# An antibody Fv against a Helicobacter rhodanese domain

The target was a rhodanese domain-containing protein from Helicobacter. Its site comprised a helical surface and the adjoining loops, where acidic and hydrophobic side chains lay side by side.

Target sequence: MQYYGKNYKSLAKAVYKEDLKDILENEEWICVDIRMPEDFRRGHLRGARNITTQEELQEVLNQDKKILINCYLGHSASLLGTDLVEAGYLNIYYLDEAVANCL

Starting heavy and light variable domains: VH: QITLKESGPTLVKPTQTLTLTCTFSGFTPDNPVRVVSWIRQPPGKALEWLASIVTDLLSLYNPSLKSRLTVTKDTSKNQVVLTMTNMDPVDTATYYCARAYKGRLNYWGQGTLVTVSS VL: DIQMTQSPSSLSTSVGDRVTITCRASQDVKNVLAWYQQKPGKAPKLLIYDATSLESGVASRFSGSGSGTDFTFTISSLQPEDVATYFCQQGYVGSITFGQGTKLEIK

Structure prediction before any mutation:
Amino acid sequence: MQYYGKNYKSLAKAVYKEDLKDILENEEWICVDIRMPEDFRRGHLRGARNITTQEELQEVLNQDKKILINCYLGHSASLLGTDLVEAGYLNIYYLDEAVANCL
Amino acid sequence: QITLKESGPTLVKPTQTLTLTCTFSGFTPDNPVRVVSWIRQPPGKALEWLASIVTDLLSLYNPSLKSRLTVTKDTSKNQVVLTMTNMDPVDTATYYCARAYKGRLNYWGQGTLVTVSS
Amino acid sequence: DIQMTQSPSSLSTSVGDRVTITCRASQDVKNVLAWYQQKPGKAPKLLIYDATSLESGVASRFSGSGSGTDFTFTISSLQPEDVATYFCQQGYVGSITFGQGTKLEIK
């Protein structure tokens, strides 16, 4: 079992601030923000979607694209990333940094 | 070693709701049970996936049965519960729960036969 | 909505023979394909995962190959205890679909 991440470990692949230039607004990626809507509205990664329901998450997961998940600090995203890899999703990534540092 | 066991009624009348419970044990921090899938097999027929529960926030359903299925998880009891509404004689099958991991089912319960009959 | 088509539906052969079973997926499932053995009255047992990887404790005469849409399961030398039904299963993007199975018998 291979785990990734410097700050929070996950079966999903870790992404850091320096990687974002190749990911954000890239058609091969969908960026998912799982924070509360009010915090998303205050600032979020460029092009990210705020996902707050199971139906929204499943819609994104059904697309055959690379998926970057962010939360506040990386912990919740690392846990969701592991769960999704265990469910069979192959192209799952998470932001292993505080999103505030990447805005 | 991870074990899973299905429990619930063995006989259900048409139109009733079936509720099955999967209880799992023998997991460790290094080998947890995070994703549980429900699968059924009518006598002498192929396996059919029903649902998987990934987290409290994400359940996946077979699209052809989605309107009839609900799956929930009670982590305090190490249980997953499947509910299937409006049962019909064609739903007679052995029902399994299994631990899913990276797209495969590596631990299976023994199965429970559910007969739907008047 | 991925369909798995398995072939043949039944097979009868001799102890020591090489057995080959194929599965075709209706769409690309990458390598997320598993093979199972099921004996009467029992739950399926995982033999092969990720198309080619042997599950721990499974005999080395079992193997898998392929990727994408075309997959093959092989028993290099059939043993009496291998009489069972064999299933393929895709698990790509969280959905699960099984092949209809291949019933294997000994002549």
């Amino acid at each position: 079992m291979q785990y990734y991440g410097k700050n929070y470990k996950s079966l999903a692949k870790a992404v850091y601030k320096e990687d974002l230039k190749d990911i954000l607004e890239n058609e091969e990626w969908i960026c998912v923000d799982i924070r509360m809507p009010e915090d998303f509205r205050r600032g979020h990664l460029r092009g990210a979607r705020n996902i707050t329901t199971q139906e929204e998450l499943q819609e994104v997961l059904n697309q055959d694209k690379k998926i970057l998940i962010n939360c506040y600090l990386g912990h919740s995203a690392s846990l969701l990333g592991t769960d999704l890899v265990e469910a069979g999703y192959l192209n799952i990534y998470y932001l292993d940094e505080a999103v505030a540092n990447c805005l | 070693q991870i074990t899973l066991k299905e429990s619930g009624p063995t006989l259900v009348k048409p139109t009733q709701t079936l509720t099955l419970t999967c209880t799992f044990s023998g997991f460790t921090p290094d080998n947890p049970v995070r994703v549980v899938s429900w699968i059924r097999q009518p006598p002498g027929k192929a396996l059919e996936w029903l649902a998987s529960i990934v987290t409290d926030l994400l359940s996946l359903y077979n699209p052809s049965l989605k309107s009839r299925l609900t799956v929930t998880k009670d982590t305090s009891k190490n249980q997953v519960v499947l509910t299937m509404t409006n049962m019909d004689p064609v739903d007679t099958a052995t029902y399994y729960c299994a631990r899913a991991y990276k797209g495969r089912l590596n631990y299976w319960g023994q199965g429970t036969l559910v007969t739907v009959s008047s | 909505d991925i369909q798995m088509t398995q072939s043949p539906s039944s097979l009868s052969t001799s102890v020591g023979d090489r057995v080959t079973i194929t599965c075709r997926a209706s769409q690309d499932v990458k390598n997320v394909l598993a093979w199972y053995q099921q004996k009467p009255g029992k739950a399926p047992k995982l033999l092969i995962y990720d198309a080619t990887s042997l599950e721990s404790g499974v005999a080395s005469r079992f193997s898998g190959s392929g990727s994408g849409t075309d997959f093959t399961f092989t028993i290099s030398s059939l043993q009496p205890e291998d009489v069972a039904t064999y299933f393929c299963q895709q698990g790509y993007v969280g959905s699960i679909t099984f092949g209809q199975g291949t019933k294997l018998e000994i002549k």

All structures were computer models, and every effect on binding was predicted from them rather than measured. Numbering runs sequentially along each chain, and residues marked heavy or light belong to the binder. Each round was built on and compared with the best design so far, called the baseline.

## The loops around target Glu86 and Ala87

Round 1 made the replacement heavy Ala100→Val in CDR-H3, where the alanine only grazed target Glu86. The variant scored far above the starting design and became the baseline. Valine rested against target Ala87, while heavy Gly103 gained a backbone-to-backbone hydrogen bond with target Glu86. Heavy Leu58 also reached target Gln54, and light Lys30 formed a salt bridge with target Asp64. The branched side chain may have filled a gap and settled the loop against the helix.

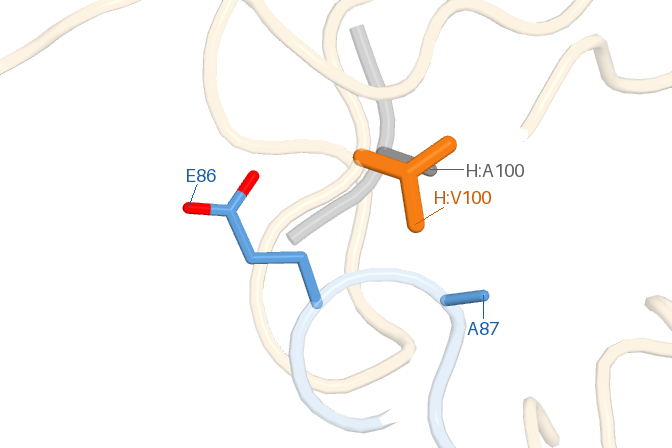
Heavy Ala100→Val beside target Glu86 and Ala87, with the old side chain gray, the new one orange and target residues blue. Here and below, any dashes link polar atoms that lie close in one sampled model; the text counts only contacts that most of the models share.

Round 2 combined heavy Asp30→Glu, heavy Arg34→Tyr and heavy Ser59→Trp. The aspartate had brushed target Met1 and Tyr3, and the serine had a backbone hydrogen bond to target Gln54. The arginine lay against target Thr82 and Glu86 and formed a salt bridge with target Asp83. The set was predicted to weaken binding greatly. Tyrosine kept the packing and tryptophan kept the hydrogen bond, but the salt bridge disappeared, as did the contact of heavy Leu60 with target Gln58. Losing the charge pair was a plausible cause, though it was not tested alone.

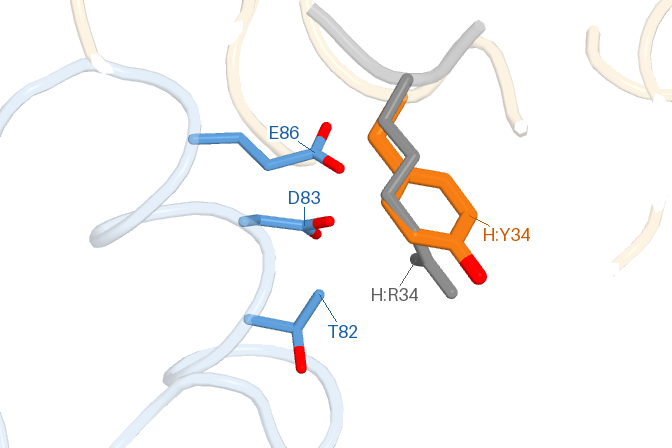
Heavy Arg34→Tyr with target Thr82, Asp83 and Glu86.

Round 3 brought together heavy Ser59→Lys, heavy Tyr101→Trp and light Lys30→Tyr. Beforehand, the serine bonded to target Gln54, the tyrosine touched target Met1 and Glu86, and the lysine met target Asp64 and Leu90. This variant scored far below the baseline. Tryptophan traded target Met1 for Leu11, the salt bridge to target Asp64 became a hydrogen bond, and heavy Arg34 lost its packing against target Thr82 and Glu86. Any of these shifts could have contributed.

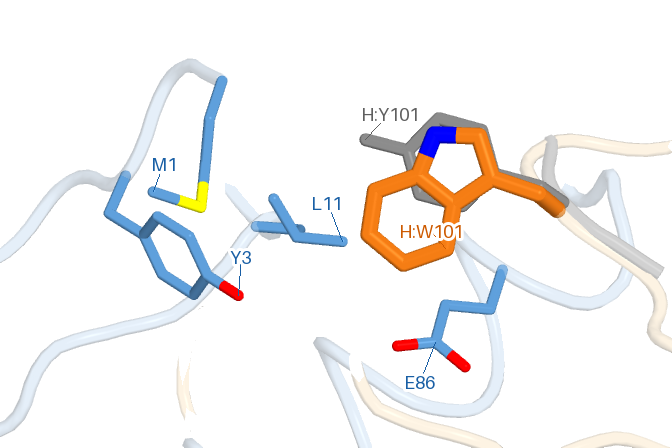
Heavy Tyr101→Trp with target Met1, Tyr3, Leu11 and Glu86.

Round 4 tested heavy Gly103→Leu, at the residue whose backbone bonded to that of target Glu86. The replacement was expected to reduce affinity sharply. The complex could not be modelled reliably, leaving no new contacts to interpret. Leucine may have disturbed the shape of CDR-H3 where it approached the target.

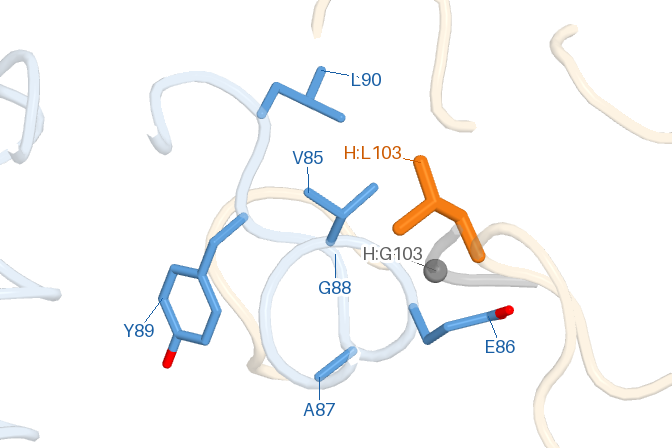
Heavy Gly103→Leu with the target stretch from Val85 to Leu90.

In round 5, heavy Val35→Pro accompanied light Lys30→Asn and light Tyr92→Ser. The valine had sat against target Glu86 and Ala87, while both light residues had polar contacts with target Asp64 and leaned on target Leu90. The combination scored far below the baseline. No dependable binding arrangement emerged. Proline could have distorted CDR-H1, and the shorter light-chain residues could have fallen short of their partners.

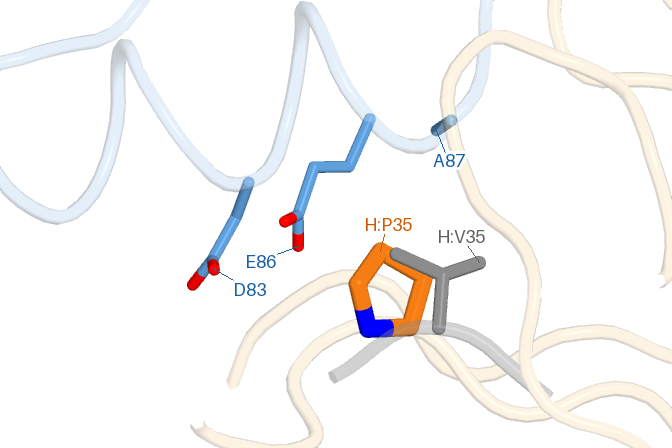
Heavy Val35→Pro near target Asp83, Glu86 and Ala87.

## CDR-H2 and the helical face

Round 6 introduced heavy Val54→Asn, where valine touched target Asp83 and Ala87. This was predicted to weaken binding severely, and the placement of the Fv became uncertain. The position probably needed a nonpolar surface, since burying an amide is costly without hydrogen-bond partners.

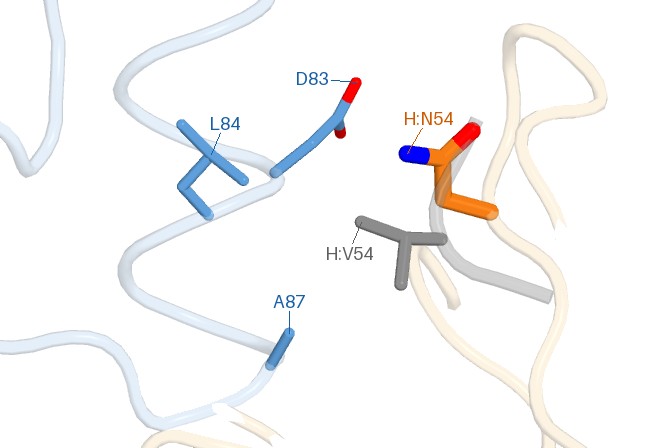
Heavy Val54→Asn, overlaid on the earlier design's pose, with target Asp83, Leu84 and Ala87.

Round 7 changed the next residue, heavy Thr55→Ser, which also lay against target Asp83. The replacement was expected to enhance affinity and was carried forward. Serine kept that contact, heavy Val54 gained one with target Leu84, and heavy Leu58 lost its contact with target Gln54. Removing a methyl group may have let the neighbouring valine sit closer to the helix.

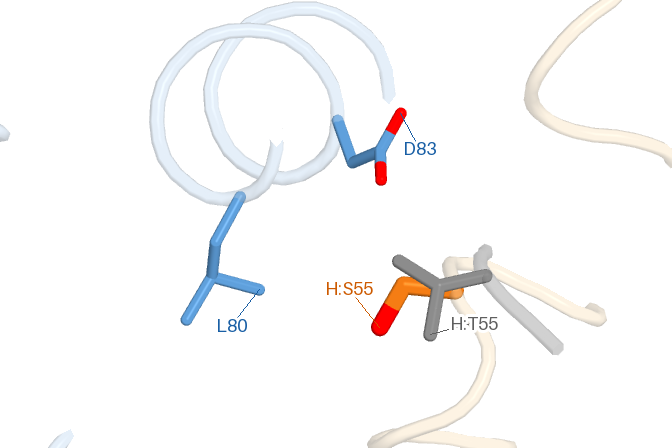
Heavy Thr55→Ser with target Leu80 and Asp83.

Round 8 joined heavy Leu58→His, heavy Tyr101→Asn and heavy Lys102→Met. The old side chains touched target Gln58, Glu86 and Val85, respectively, and the lysine's backbone bonded to that of target Glu86. The variant scored far below the baseline. Yet histidine hydrogen-bonded to target Tyr89, asparagine hydrogen-bonded to target Glu86, and methionine reached target Met1 and Leu11. Heavy Arg34 and heavy position 101 both stopped packing against target Glu86, but the contacts did not clearly explain so large a drop.

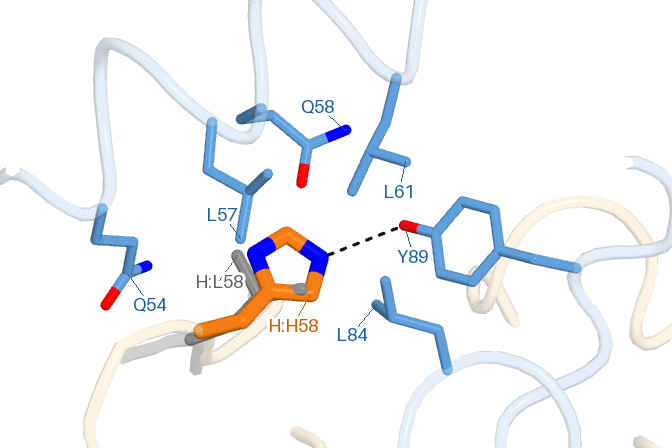
Heavy Leu58→His among target Leu57, Gln58, Leu61 and Tyr89.

## The acidic patch at target Asp83 and Glu86

Round 9 made the replacement heavy Val35→Asn. In this baseline, the valine nestled among target Asp83, Glu86 and Ala87. The change was predicted to weaken binding substantially. Of those partners, asparagine retained only target Ala87, although heavy Leu58 picked up target Leu57. A flat, polar amide probably fitted this turn of helix less well than valine's branched hydrocarbon.

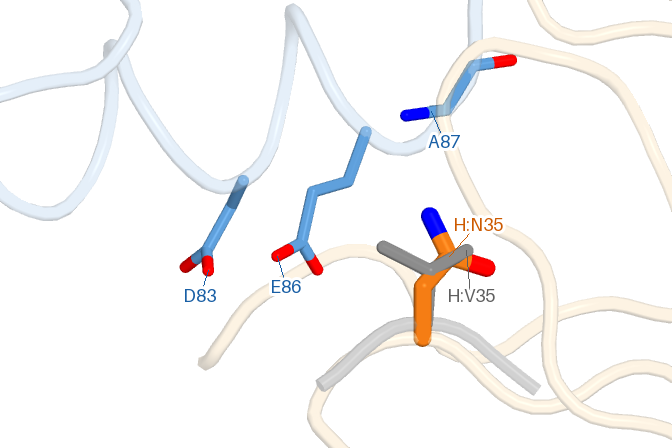
Heavy Val35→Asn with target Asp83, Glu86 and Ala87.

Round 10 examined heavy Tyr101→Asp, where the tyrosine rested against target Glu86. The design scored below the baseline. Aspartate put a negative charge close to that glutamate, so repulsion likely added to the cost of losing the ring's packing.

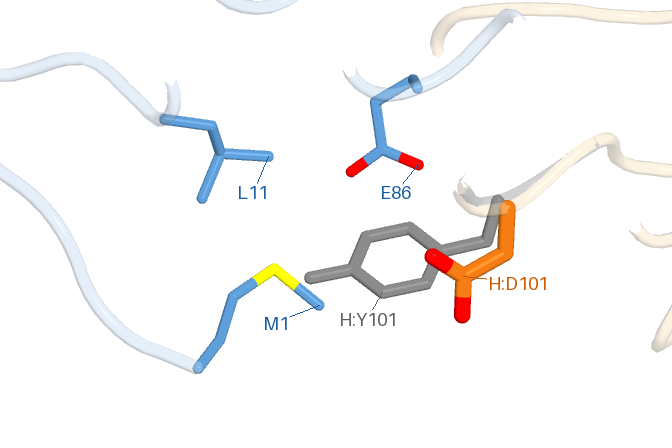
Heavy Tyr101→Asp near target Met1, Leu11 and Glu86.

Round 11 combined heavy Val54→Lys, heavy Tyr101→Val and light Gly94→Ala. The original valine contacted target Asp83, Leu84 and Ala87, the tyrosine met target Glu86, and the glycine skimmed target Ala87, Gly88 and Tyr89. Together the replacements were expected to reduce affinity greatly. The modelled complex was too uncertain to read. Lysine may have been too long and polar for its position despite the nearby aspartate, but the other changes could also have been responsible.

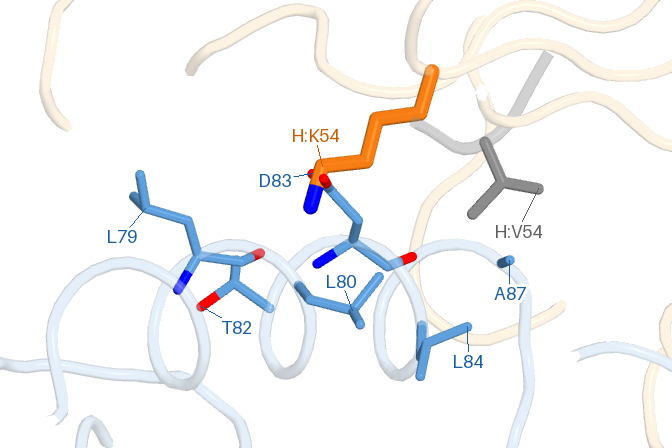
Heavy Val54→Lys, overlaid on the earlier design's pose, with target residues including Asp83, Leu84 and Ala87.

## CDR-L3 beside target Tyr89

Round 12 tried light Gly94→Met alone, at the glycine lying just within reach of target Ala87, Gly88 and Tyr89. It scored far below the baseline. Methionine touched target Gln58 and made a backbone hydrogen bond to target Tyr89, but light Val93 lost its own bond to that tyrosine. Heavy Leu60 also parted from target Tyr89, and heavy Val54 from target Leu84. The added bulk seemed to displace contacts on both chains.

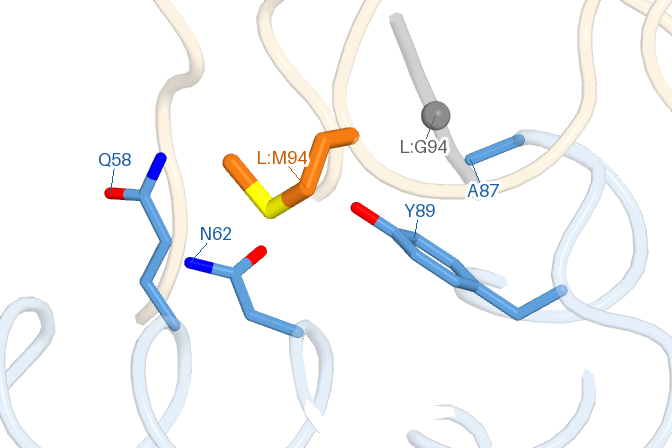
Light Gly94→Met with target Gln58, Asn62, Ala87 and Tyr89.

Round 13 placed a ring at the same lightly contacting position, with light Gly94→Tyr. This was predicted to weaken binding by a wide margin. The new tyrosine lay against target Asn62 and Tyr89, while light Val93 and heavy Leu60 lost their contacts with the latter. As with methionine, a large side chain apparently gained contacts at its neighbours' expense.

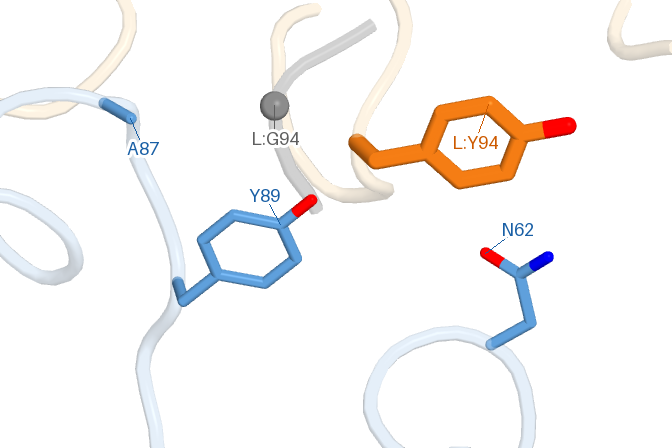
Light Gly94→Tyr with target Asn62, Ala87 and Tyr89.

Round 14 combined heavy Val54→Ile, heavy Lys102→Tyr and light Val93→Lys. The heavy valine had touched target Asp83, Leu84 and Ala87, and the lysine had met target Val85 and the backbone of Glu86. The light valine had both packing and a backbone hydrogen bond with target Tyr89. The variant scored above the baseline, and all three replacements were kept.

Heavy Ile54 held target Asp83 and Ala87 but not Leu84, and heavy Tyr102 added target Leu11. Light Lys93 retained target Tyr89 and hydrogen-bonded to the backbone of target Asn62 and Gln63. New backbone-to-backbone bonds linked light Lys93 to target Gly88 and light Gly94 to target Ala87. Meanwhile, heavy Leu60 lost target Tyr89 and heavy Val100 lost target Ala87. The added bonds and aromatic packing may have outweighed these losses, though no single replacement could be credited.

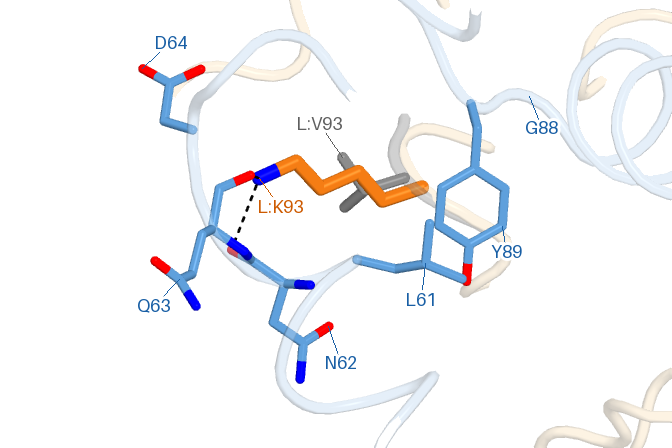
Light Val93→Lys with target Asn62, Gln63, Gly88 and Tyr89.

## The flanks at target Gln54, Gln58 and Leu90

Round 15 comprised heavy Ser59→Asn, heavy Gly103→Tyr and light Val32→Met. The serine and glycine had backbone hydrogen bonds to target Gln54 and Glu86, respectively, and the valine touched target Leu90. The set was expected to reduce affinity. Both bonds survived, so a large residue at heavy position 103 could be accommodated in the model. Methionine added target Gly88 and further heavy-chain contacts appeared, while light Lys30 lost target Leu90. These changes offered no clear reason for the decline.

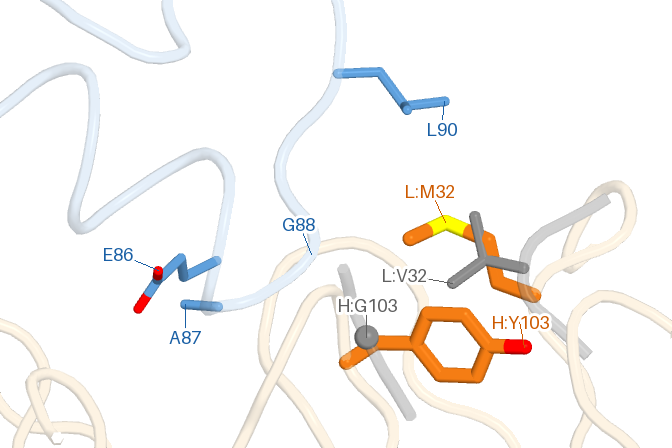
Heavy Gly103→Tyr and light Val32→Met with target Glu86, Ala87, Gly88 and Leu90.

Round 16 applied heavy Leu60→Tyr, heavy Gly103→His and light Lys30→Leu. The old residues had engaged target Gln58, the backbone of target Glu86 and target Leu90, in that order. The design scored far below the baseline. With no trustworthy model of the complex, the cause remained unresolved.

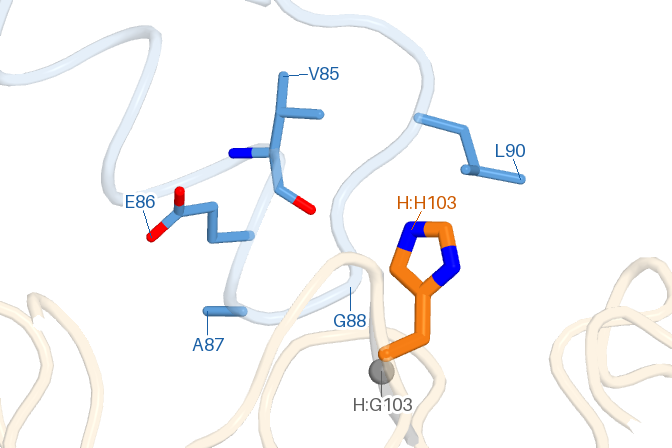
Heavy Gly103→His near target Val85, Glu86, Ala87, Gly88 and Leu90.

## The interface as a whole

The best design was that of round 14, which scored far above the start and had a confidently predicted interface. It carried heavy Val54→Ile, Thr55→Ser, Ala100→Val and Lys102→Tyr, together with light Val93→Lys.

Final sequences: VH: QITLKESGPTLVKPTQTLTLTCTFSGFTPDNPVRVVSWIRQPPGKALEWLASIISDLLSLYNPSLKSRLTVTKDTSKNQVVLTMTNMDPVDTATYYCARVYYGRLNYWGQGTLVTVSS VL: DIQMTQSPSSLSTSVGDRVTITCRASQDVKNVLAWYQQKPGKAPKLLIYDATSLESGVASRFSGSGSGTDFTFTISSLQPEDVATYFCQQGYKGSITFGQGTKLEIK

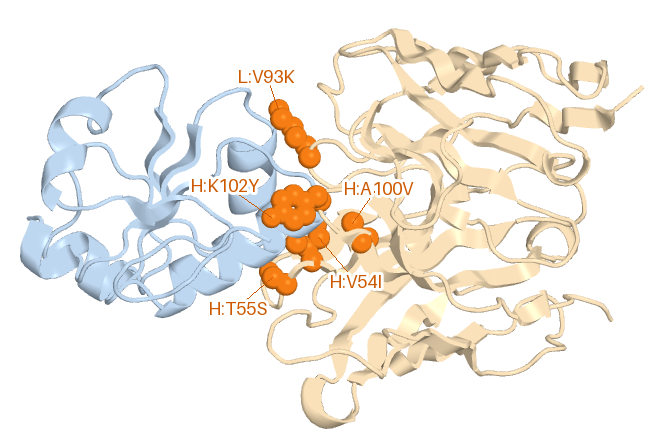
The final complex, with the target pale blue, the binder pale orange and side chains that differ from the start as orange spheres.

The predictions favored a binder centred on the target stretch from Thr82 to Leu90. Around target Ala87, they preferred branched nonpolar residues: valine at heavy positions 35 and 100, and valine or isoleucine at heavy position 54. Target Asp83 was best served by the positive charge of heavy Arg34 and a small serine at heavy position 55. In the best design, heavy Tyr101 and Tyr102 covered target Met1, Leu11, Val85 and Glu86, while the backbones of heavy Tyr102 and Gly103 bonded to that glutamate's backbone.

On the light chain, the favored arrangement paired a long hydrogen-bond donor, Lys93, with Gly94, both bonding to target backbone. Light Lys30, Val32 and Tyr92 surrounded target Leu90. On the other flank, heavy Leu58, Ser59 and Leu60 held target Gln54 and Gln58.

Single replacements argued against asparagine at heavy positions 35 and 54, a negative charge at heavy position 101, leucine at heavy position 103 and bulk at light position 94. Evidence from combined replacements was less specific, but none that removed either glycine was favored. Extra contacts alone did not ensure better predicted binding, especially when they displaced existing packing or backbone hydrogen bonds.